Student: The target is a bacterial DUF4329 domain-containing protein.

Target sequence: MLAALTLIALSLLLHGPTATLPPQSEHAAALQWLARAQRLSFATDREYCGYLGRTAEGEIGFTQMQRGGHDGCTPLLPDTGLKLIASMHTHGAYDPDVPAEFPTALDIASDAREGVNGYISTPGGRLWYVDGTAQVAIQLCGLGCMPQDPAFHAGDDGPIRMTYSRAQLLRLEASH

Starting nanobody, numbered sequentially: EVQLVESGGGLVQAGGSLRLSCVASGITSSGRLAAWYRQPPGNERDWVATIYGDLPIYADSVKGRFTVSRDNAKNTLYLQMNSLEPEDTATYYCWDAQAKIWGQGTLVTVSS

Predicted complex (target, then binder):
Amino acid sequence: MLAALTLIALSLLLHGPTATLPPQSEHAAALQWLARAQRLSFATDREYCGYLGRTAEGEIGFTQMQRGGHDGCTPLLPDTGLKLIASMHTHGAYDPDVPAEFPTALDIASDAREGVNGYISTPGGRLWYVDGTAQVAIQLCGLGCMPQDPAFHAGDDGPIRMTYSRAQLLRLEASH
Amino acid sequence: EVQLVESGGGLVQAGGSLRLSCVASGITSSGRLAAWYRQPPGNERDWVATIYGDLPIYADSVKGRFTVSRDNAKNTLYLQMNSLEPEDTATYYCWDAQAKIWGQGTLVTVSS
Repeated sequence: MLAALTLIALSLLLHGPTATLPPQSEHAAALQWLARAQRLSFATDREYCGYLGRTAEGEIGFTQMQRGGHDGCTPLLPDTGLKLIASMHTHGAYDPDVPAEFPTALDIASDAREGVNGYISTPGGRLWYVDGTAQVAIQLCGLGCMPQDPAFHAGDDGPIRMTYSRAQLLRLEASH
Repeated sequence: EVQLVESGGGLVQAGGSLRLSCVASGITSSGRLAAWYRQPPGNERDWVATIYGDLPIYADSVKGRFTVSRDNAKNTLYLQMNSLEPEDTATYYCWDAQAKIWGQGTLVTVSS
């Protein structure tokens, strides 16, 4: 008991609060889904969204992909039979006036409130993972990893970090 | 203490090869997300490659020339760089998602 509690406390001191990364199969499924959604986003100048989950048989499943607006997308909730794991959405087509290369605080807050994690792809082709419990976003891969908008120009959003907490994003958005 | 130490950088002529290593200590990197980034002189860090479990993913500019791999027994991430071009000149950094840390970097200079 005491030795186990000591080891747990030491692990927290050495690592701090960190995002729990998804299983590799979940990541691969989200990547393929979002690659299709990216191309639709660039063709229509819209966000696209859905949920990733598991069926009663334990297989990965998805909700129907939804077309959103220029700056938002509300995925459909599934009927009974899909246990939600993560939301997925694109940040639309490139717009030099919109800081779309990283998540918003609302992206994290929405996932936290729903008790899910999240995947977000950006016009530059970055892929982000949101740990809804820790309320932290982590860049899984950088520019050009996902399909990139042909109109994309790097640098318009300033320096892009490898991680963002919801609190950090709130501060950035308030200082706009 | 958690540390990442890159090595293997140096001066190489265009068309040459280098193998970079990133040794992790104080953490287990097995099955975790790790990445290589590079910072060309006077520019921001650019993503090069990610390895997540057994899944490598590459930037378009390096596909077919670079290979990322991992030796879990040695807690070491590798970047094999072939057919190097002057545009590959940069300081190369490894990054570990669990620890949220960067290494100190290793300089690669590719001369024409």

Tutor: All structures and binding effects here are computed rather than measured, and could be mistaken.

Student: What is the first trial's effect on binding, with L33I, T50L and A97S?

Tutor: Negative, as predicted. In the parent sequence, L33 in CDR1 packs against target L21 and L140, T50 in CDR2 hydrogen-bonds to the target's L140 backbone, and A97 in CDR3 grazes target L21 and I138. Leucine cannot supply threonine's hydroxyl, a possible cost, but the variant cannot be placed reliably.

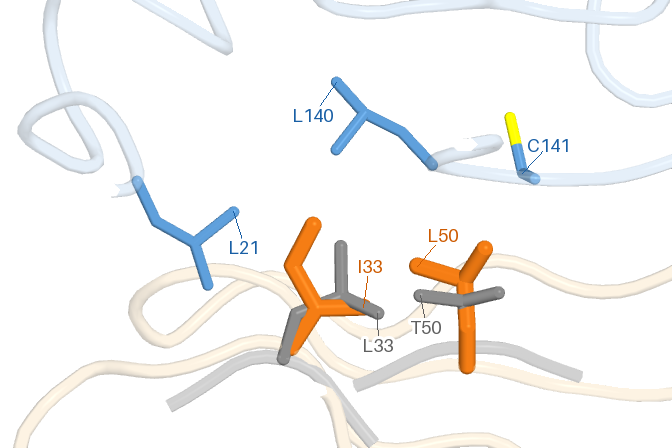
L33I and T50L are overlaid on the parent pose near L21, L140 and C141, with old side chains gray, new ones orange and target residues blue. Here and below, any dashes link polar atoms that lie close in one sampled model; a bond that most other predictions lack is treated as absent in the text.

Student: Does binding get worse or better with T50R and Y52H?

Tutor: Worse, the prediction says. The parent's Y52, in CDR2, rests against target P22 and H27 and hydrogen-bonds to the P22 backbone. Both replacements alter backbone-bonding residues, and arginine may be too long for threonine's place. With no dependable pose, I cannot separate their effects.

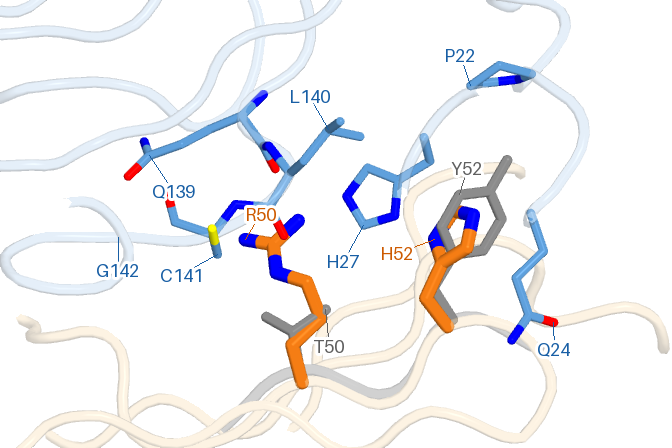
T50R and Y52H are overlaid on the parent pose near target P22, H27 and L140.

Student: Tell me whether G26N with L55D affects binding.

Tutor: It seems to: predicted binding weakens. G26 in CDR1 has no steady target contact, and L55 in CDR2 only brushes target Q24 and H27. Losing a flexible glycine or adding a charge could matter, but these sparse contacts explain little, and the new pose is uncertain.

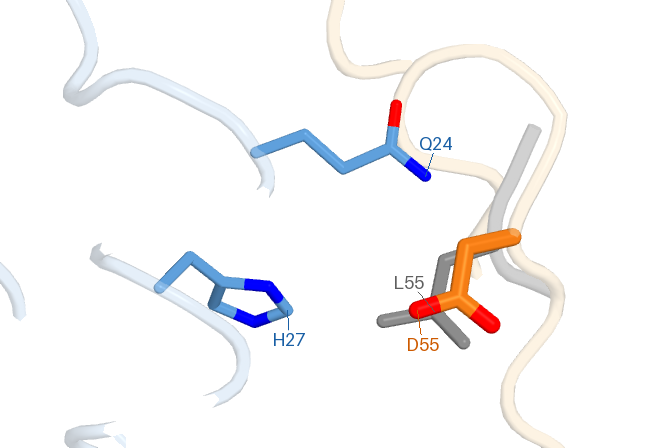
L55D is shown with target Q24 and H27.

Student: Should the L55W, W95F variant bind worse than the parent sequence?

Tutor: Yes, it is expected to. W95 in CDR3 lies against target I138, M162 and T163. Phenylalanine may cover that patch less fully, while tryptophan at 55 adds bulk beside the target's helix. No reliable pose emerges to test either idea.

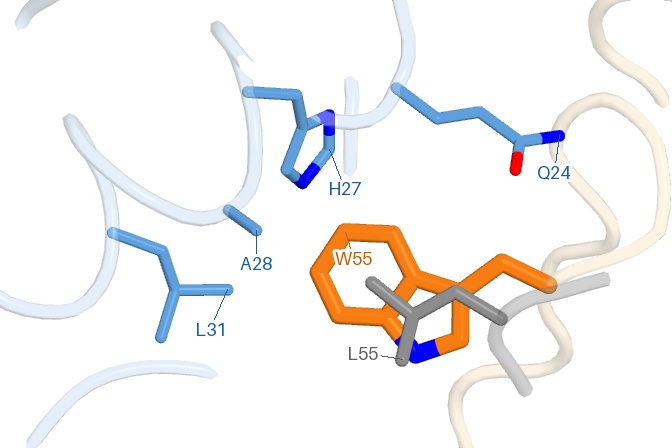
L55W is shown with target Q24, H27, A28 and L31.

Student: Is the L33F, Q98R variant going to bind worse?

Tutor: Yes, worse in the prediction. A rigid ring replaces the leucine against target L21 and L140, and Q98 in CDR3, which skims target T18, becomes longer and positively charged. Crowding is conceivable, but the variant's position is unresolved.

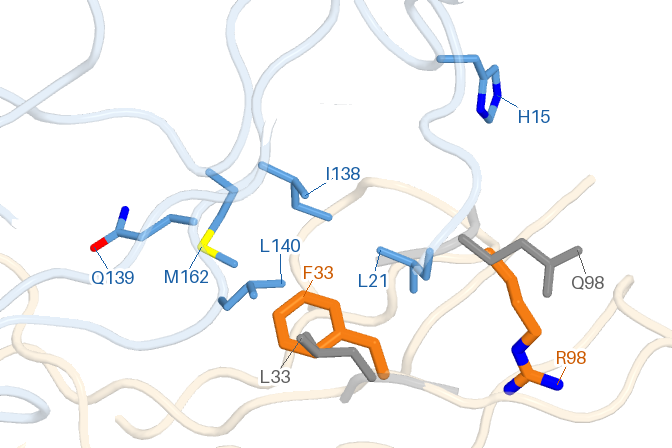
L33F and Q98R are shown with target H15, L21, I138 and L140.

Student: Would swapping the parent sequence for the L33Y, A97N variant improve binding?

Tutor: No, that is a predicted setback. Both replacements bring larger, more polar groups toward the greasy surface of target L21, I138 and L140. That may be a poor match, although the new contacts cannot be trusted.

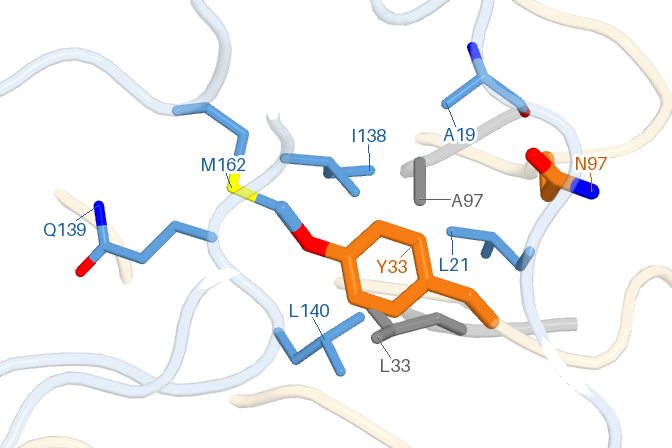
L33Y and A97N are shown with target L21, I138 and L140.

Student: What is the effect of Y52T with W95I?

Tutor: Negative, by prediction. The ring against target P22 and H27 disappears, along with the ring against target M162. Short, branched side chains probably fill less of that space, though the variant finds no convincing pose.

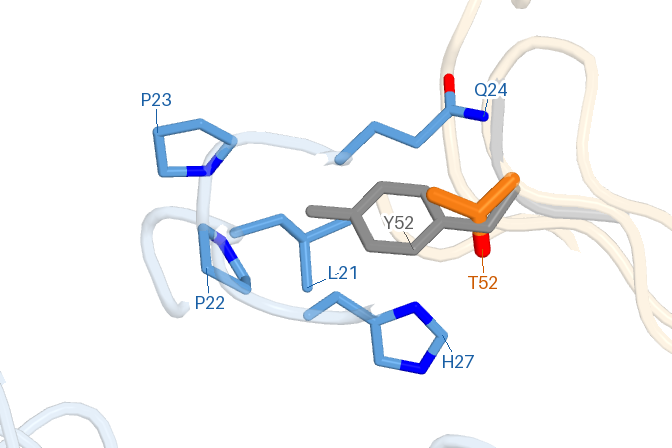
Y52T is overlaid on the parent pose near target P22, Q24 and H27.

Student: Is binding worse or better with Y52F and I57V?

Tutor: Far better, the prediction indicates, and this becomes the parent sequence. Without the hydroxyl, residue 52 gives up its bond to target P22 and packs against H27, L31, L140 and C141, a largely nonpolar site that plausibly suits phenylalanine. In CDR2, I57 grazes target H27, L31 and C145, whereas V57 grazes only C145. Binder W95 also loses its packing with target I138. Neither replacement can take sole credit.

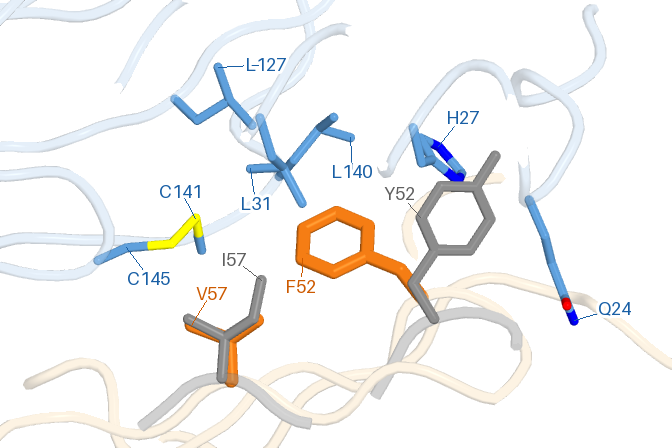
Y52F and I57V are shown with target H27, L31, L140, C141 and C145.

Student: Does F52Y with K100Q affect binding?

Tutor: Apparently so: modelled binding weakens. Y52 regains the bond to the target's P22 backbone but leaves L31, L140 and C141. In CDR3, K100 packs against target I138 and T163, and Q100 against T18 and T163. Restoring that hydrogen bond is evidently not enough to make this pair favorable.

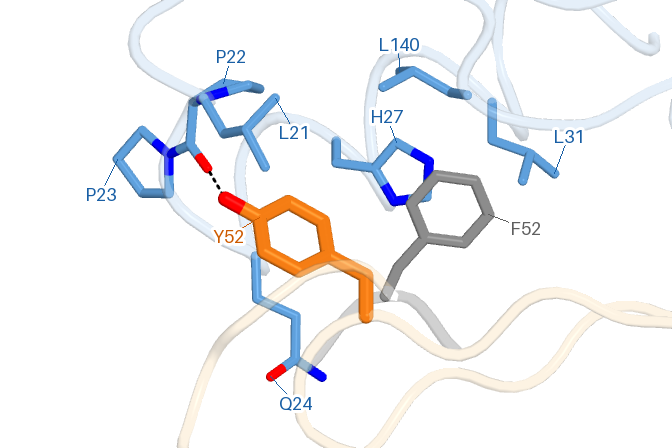
F52Y is shown with target P22, H27, L31 and L140.

Student: Should we expect L33E with A97Q to bind worse than the parent sequence?

Tutor: Yes, far worse in the prediction, with no trustworthy pose. L33 sits against target L21 and L140, where burying a negative charge would probably be costly. Glutamine at 97 also adds polar bulk near target L21 and I138.

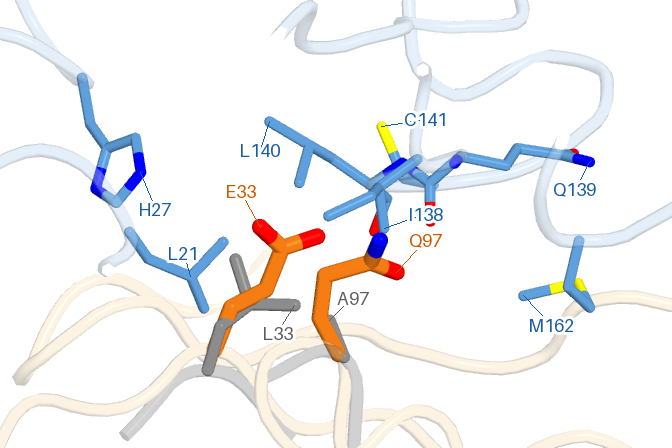
L33E and A97Q are overlaid on the parent pose near target L21, I138 and L140.

Student: Is the F52H variant going to bind worse?

Tutor: No, it is predicted to bind better, and it becomes the parent sequence. H52 gives up phenylalanine's contacts with target L31, L140 and C141, but packs against P22, Q24 and H27, and hydrogen-bonds to both H27 and the P22 backbone. Binder L55 and V57 gain packing against target H27 and L31, respectively.

This replacement is isolated, and I infer that a compact ring able to both pack and hydrogen-bond suits the site. The earlier loss with histidine here may reflect its partner T50R or the different parent.

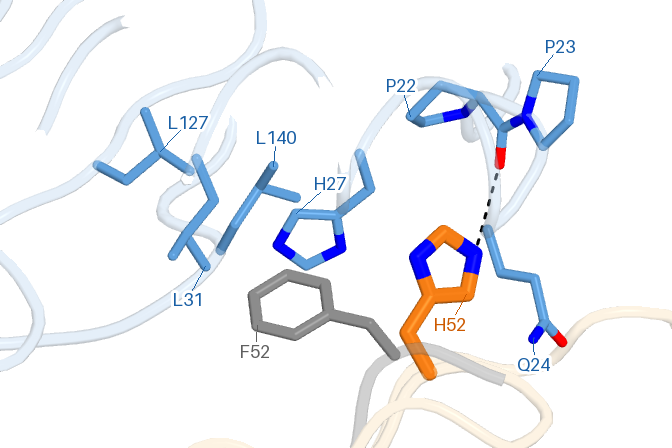
F52H is shown with target P22, Q24, H27, L31 and L140.

Student: Would moving to G53V, D54I and L55A improve binding?

Tutor: No, the prediction is a large setback. In this CDR2 stretch, G53 grazes target Q24, D54 hydrogen-bonds to it through its own backbone, and L55 now packs against target H27 and A28. Branched residues could distort the turn, and alanine offers less packing surface, but the variant's placement is too uncertain to tell.

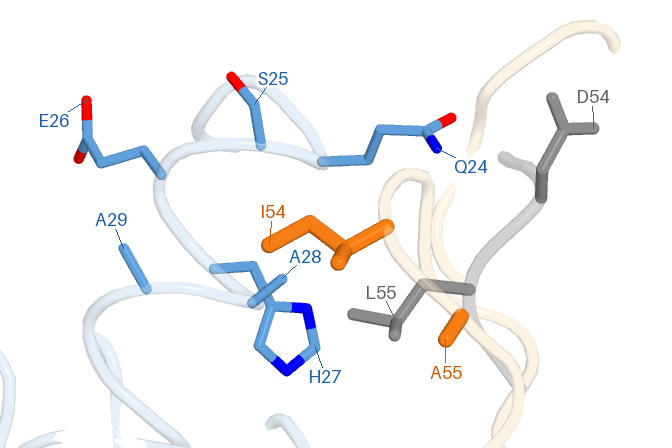
D54I and L55A are overlaid on the parent pose near target Q24, H27 and A28.

Student: What do A34M and K100Q do to binding?

Tutor: Positive, as computed, so both enter the parent sequence. Residue 34 in CDR1 has no steady target contact before or after. K100 packs against target T163, whereas Q100 lightly touches H15 through T18, I138 and T163. Binder A97 loses packing against target L21. These contacts don't explain the gain, and K100Q also appears in an earlier losing pair.

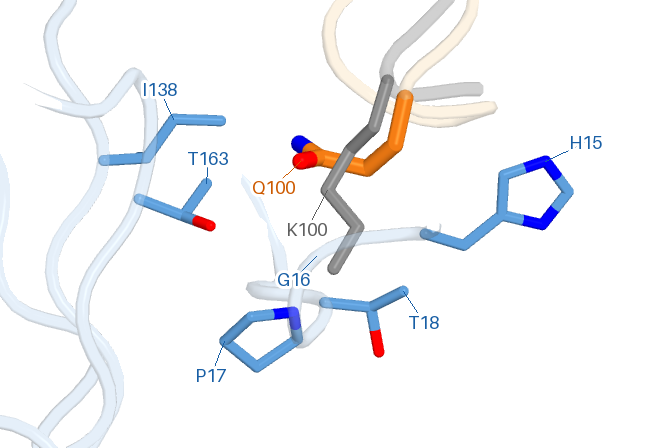
K100Q is shown with target H15, G16, P17, T18, I138 and T163.

Student: Does binding get worse or better with D54T?

Tutor: Most likely neither: the prediction is about level, so D54 stays. Both residues hydrogen-bond to target Q24 through backbone and side chain. A small polar group seems sufficient here, with no need for negative charge.

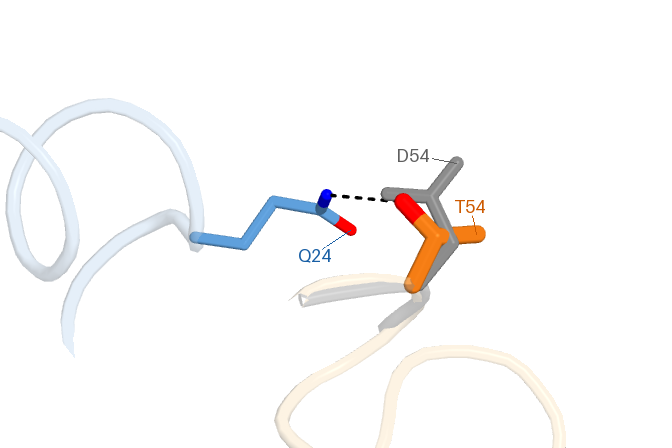
D54T is shown with target Q24.

Student: Tell me whether S29I, P56I and Q100I affect binding.

Tutor: They seem to: predicted binding improves, and all three enter the parent sequence. Positions 29 in CDR1 and 56 in CDR2 make no steady target contact either way. I100 turns glutamine's light touches into packing against target T18 and T163, whose methyl groups may suit it. Binder Q98 gains a hydrogen bond to the target's A19 backbone, while binder L33, H52 and W95 lose packing with target L140, P22 and I138, respectively. The gain belongs to the combination.

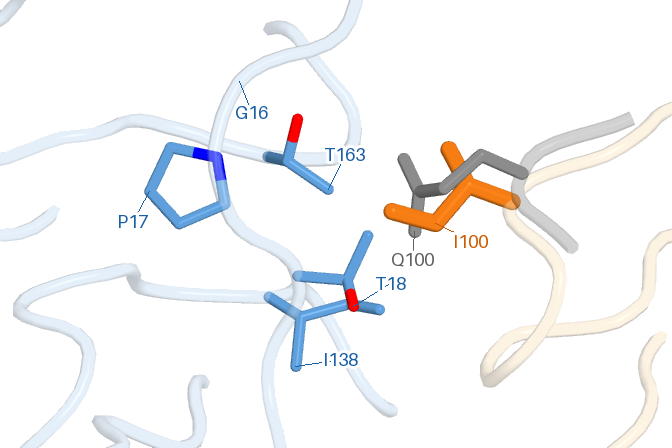
Q100I is shown with target T18, I138 and T163.

Student: Should the L33I, H52S, L55I variant bind worse than the parent sequence?

Tutor: Yes, it is predicted to be far worse. S52 keeps a hydrogen bond to target H27 but loses the P22 backbone bond and the ring's packing. Residue 33 shifts from target L21 and H27 to L21, P22 and L140, and residue 55 from target H27 and A28 to Q24 and A28. All three thus stop packing against H27, which may explain the drop. Binder Q98 also loses its bond to target A19, and I100 its packing against target T18.

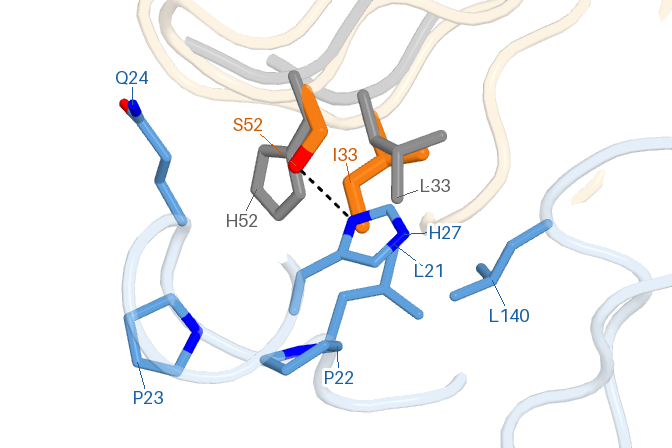
L33I and H52S are shown with target L21, P22, H27 and L140.

Student: Which design comes out best overall?

Tutor: The one carrying S29I, A34M, Y52H, P56I, I57V and K100I. It is predicted to bind far better than the start, with a confidently modelled interface.

Final sequence: EVQLVESGGGLVQAGGSLRLSCVASGITISGRLMAWYRQPPGNERDWVATIHGDLIVYADSVKGRFTVSRDNAKNTLYLQMNSLEPEDTATYYCWDAQAIIWGQGTLVTVSS

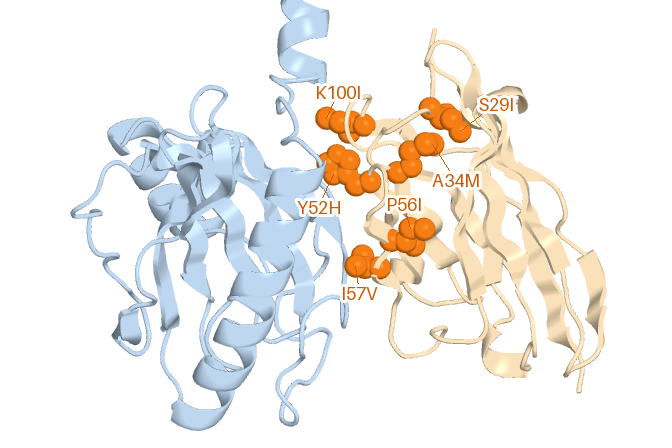
The final complex shows the target in pale blue and the binder in pale orange, with side chains that differ from the start as orange spheres.

Student: What does this target want from a binder?

Tutor: The predictions favor packing around target H27, supplied by binder L33, H52 and L55, with histidine also hydrogen-bonding to H27 and the P22 backbone. They favor keeping hydrogen bonds to other target backbone groups, from binder T50 to L140 and from Q98 to A19. Position 54 accepts aspartate or threonine.

Elsewhere, the favored design uses aromatic or nonpolar side chains. Binder W95 and framework Y37 and W102 cover target M162, framework W47 meets target C141, G142 and C145, V57 meets target C145, and I100 rests against target T18 and T163. The framework contacts persist, though no trial tests them.

The predictions discourage charge or aromatic bulk at 33, small non-ring residues at 52, larger polar residues at 97, and replacing T50, L55 or W95. Each warning comes from combined replacements, so it is less certain than the predicted preference for histidine over phenylalanine at 52.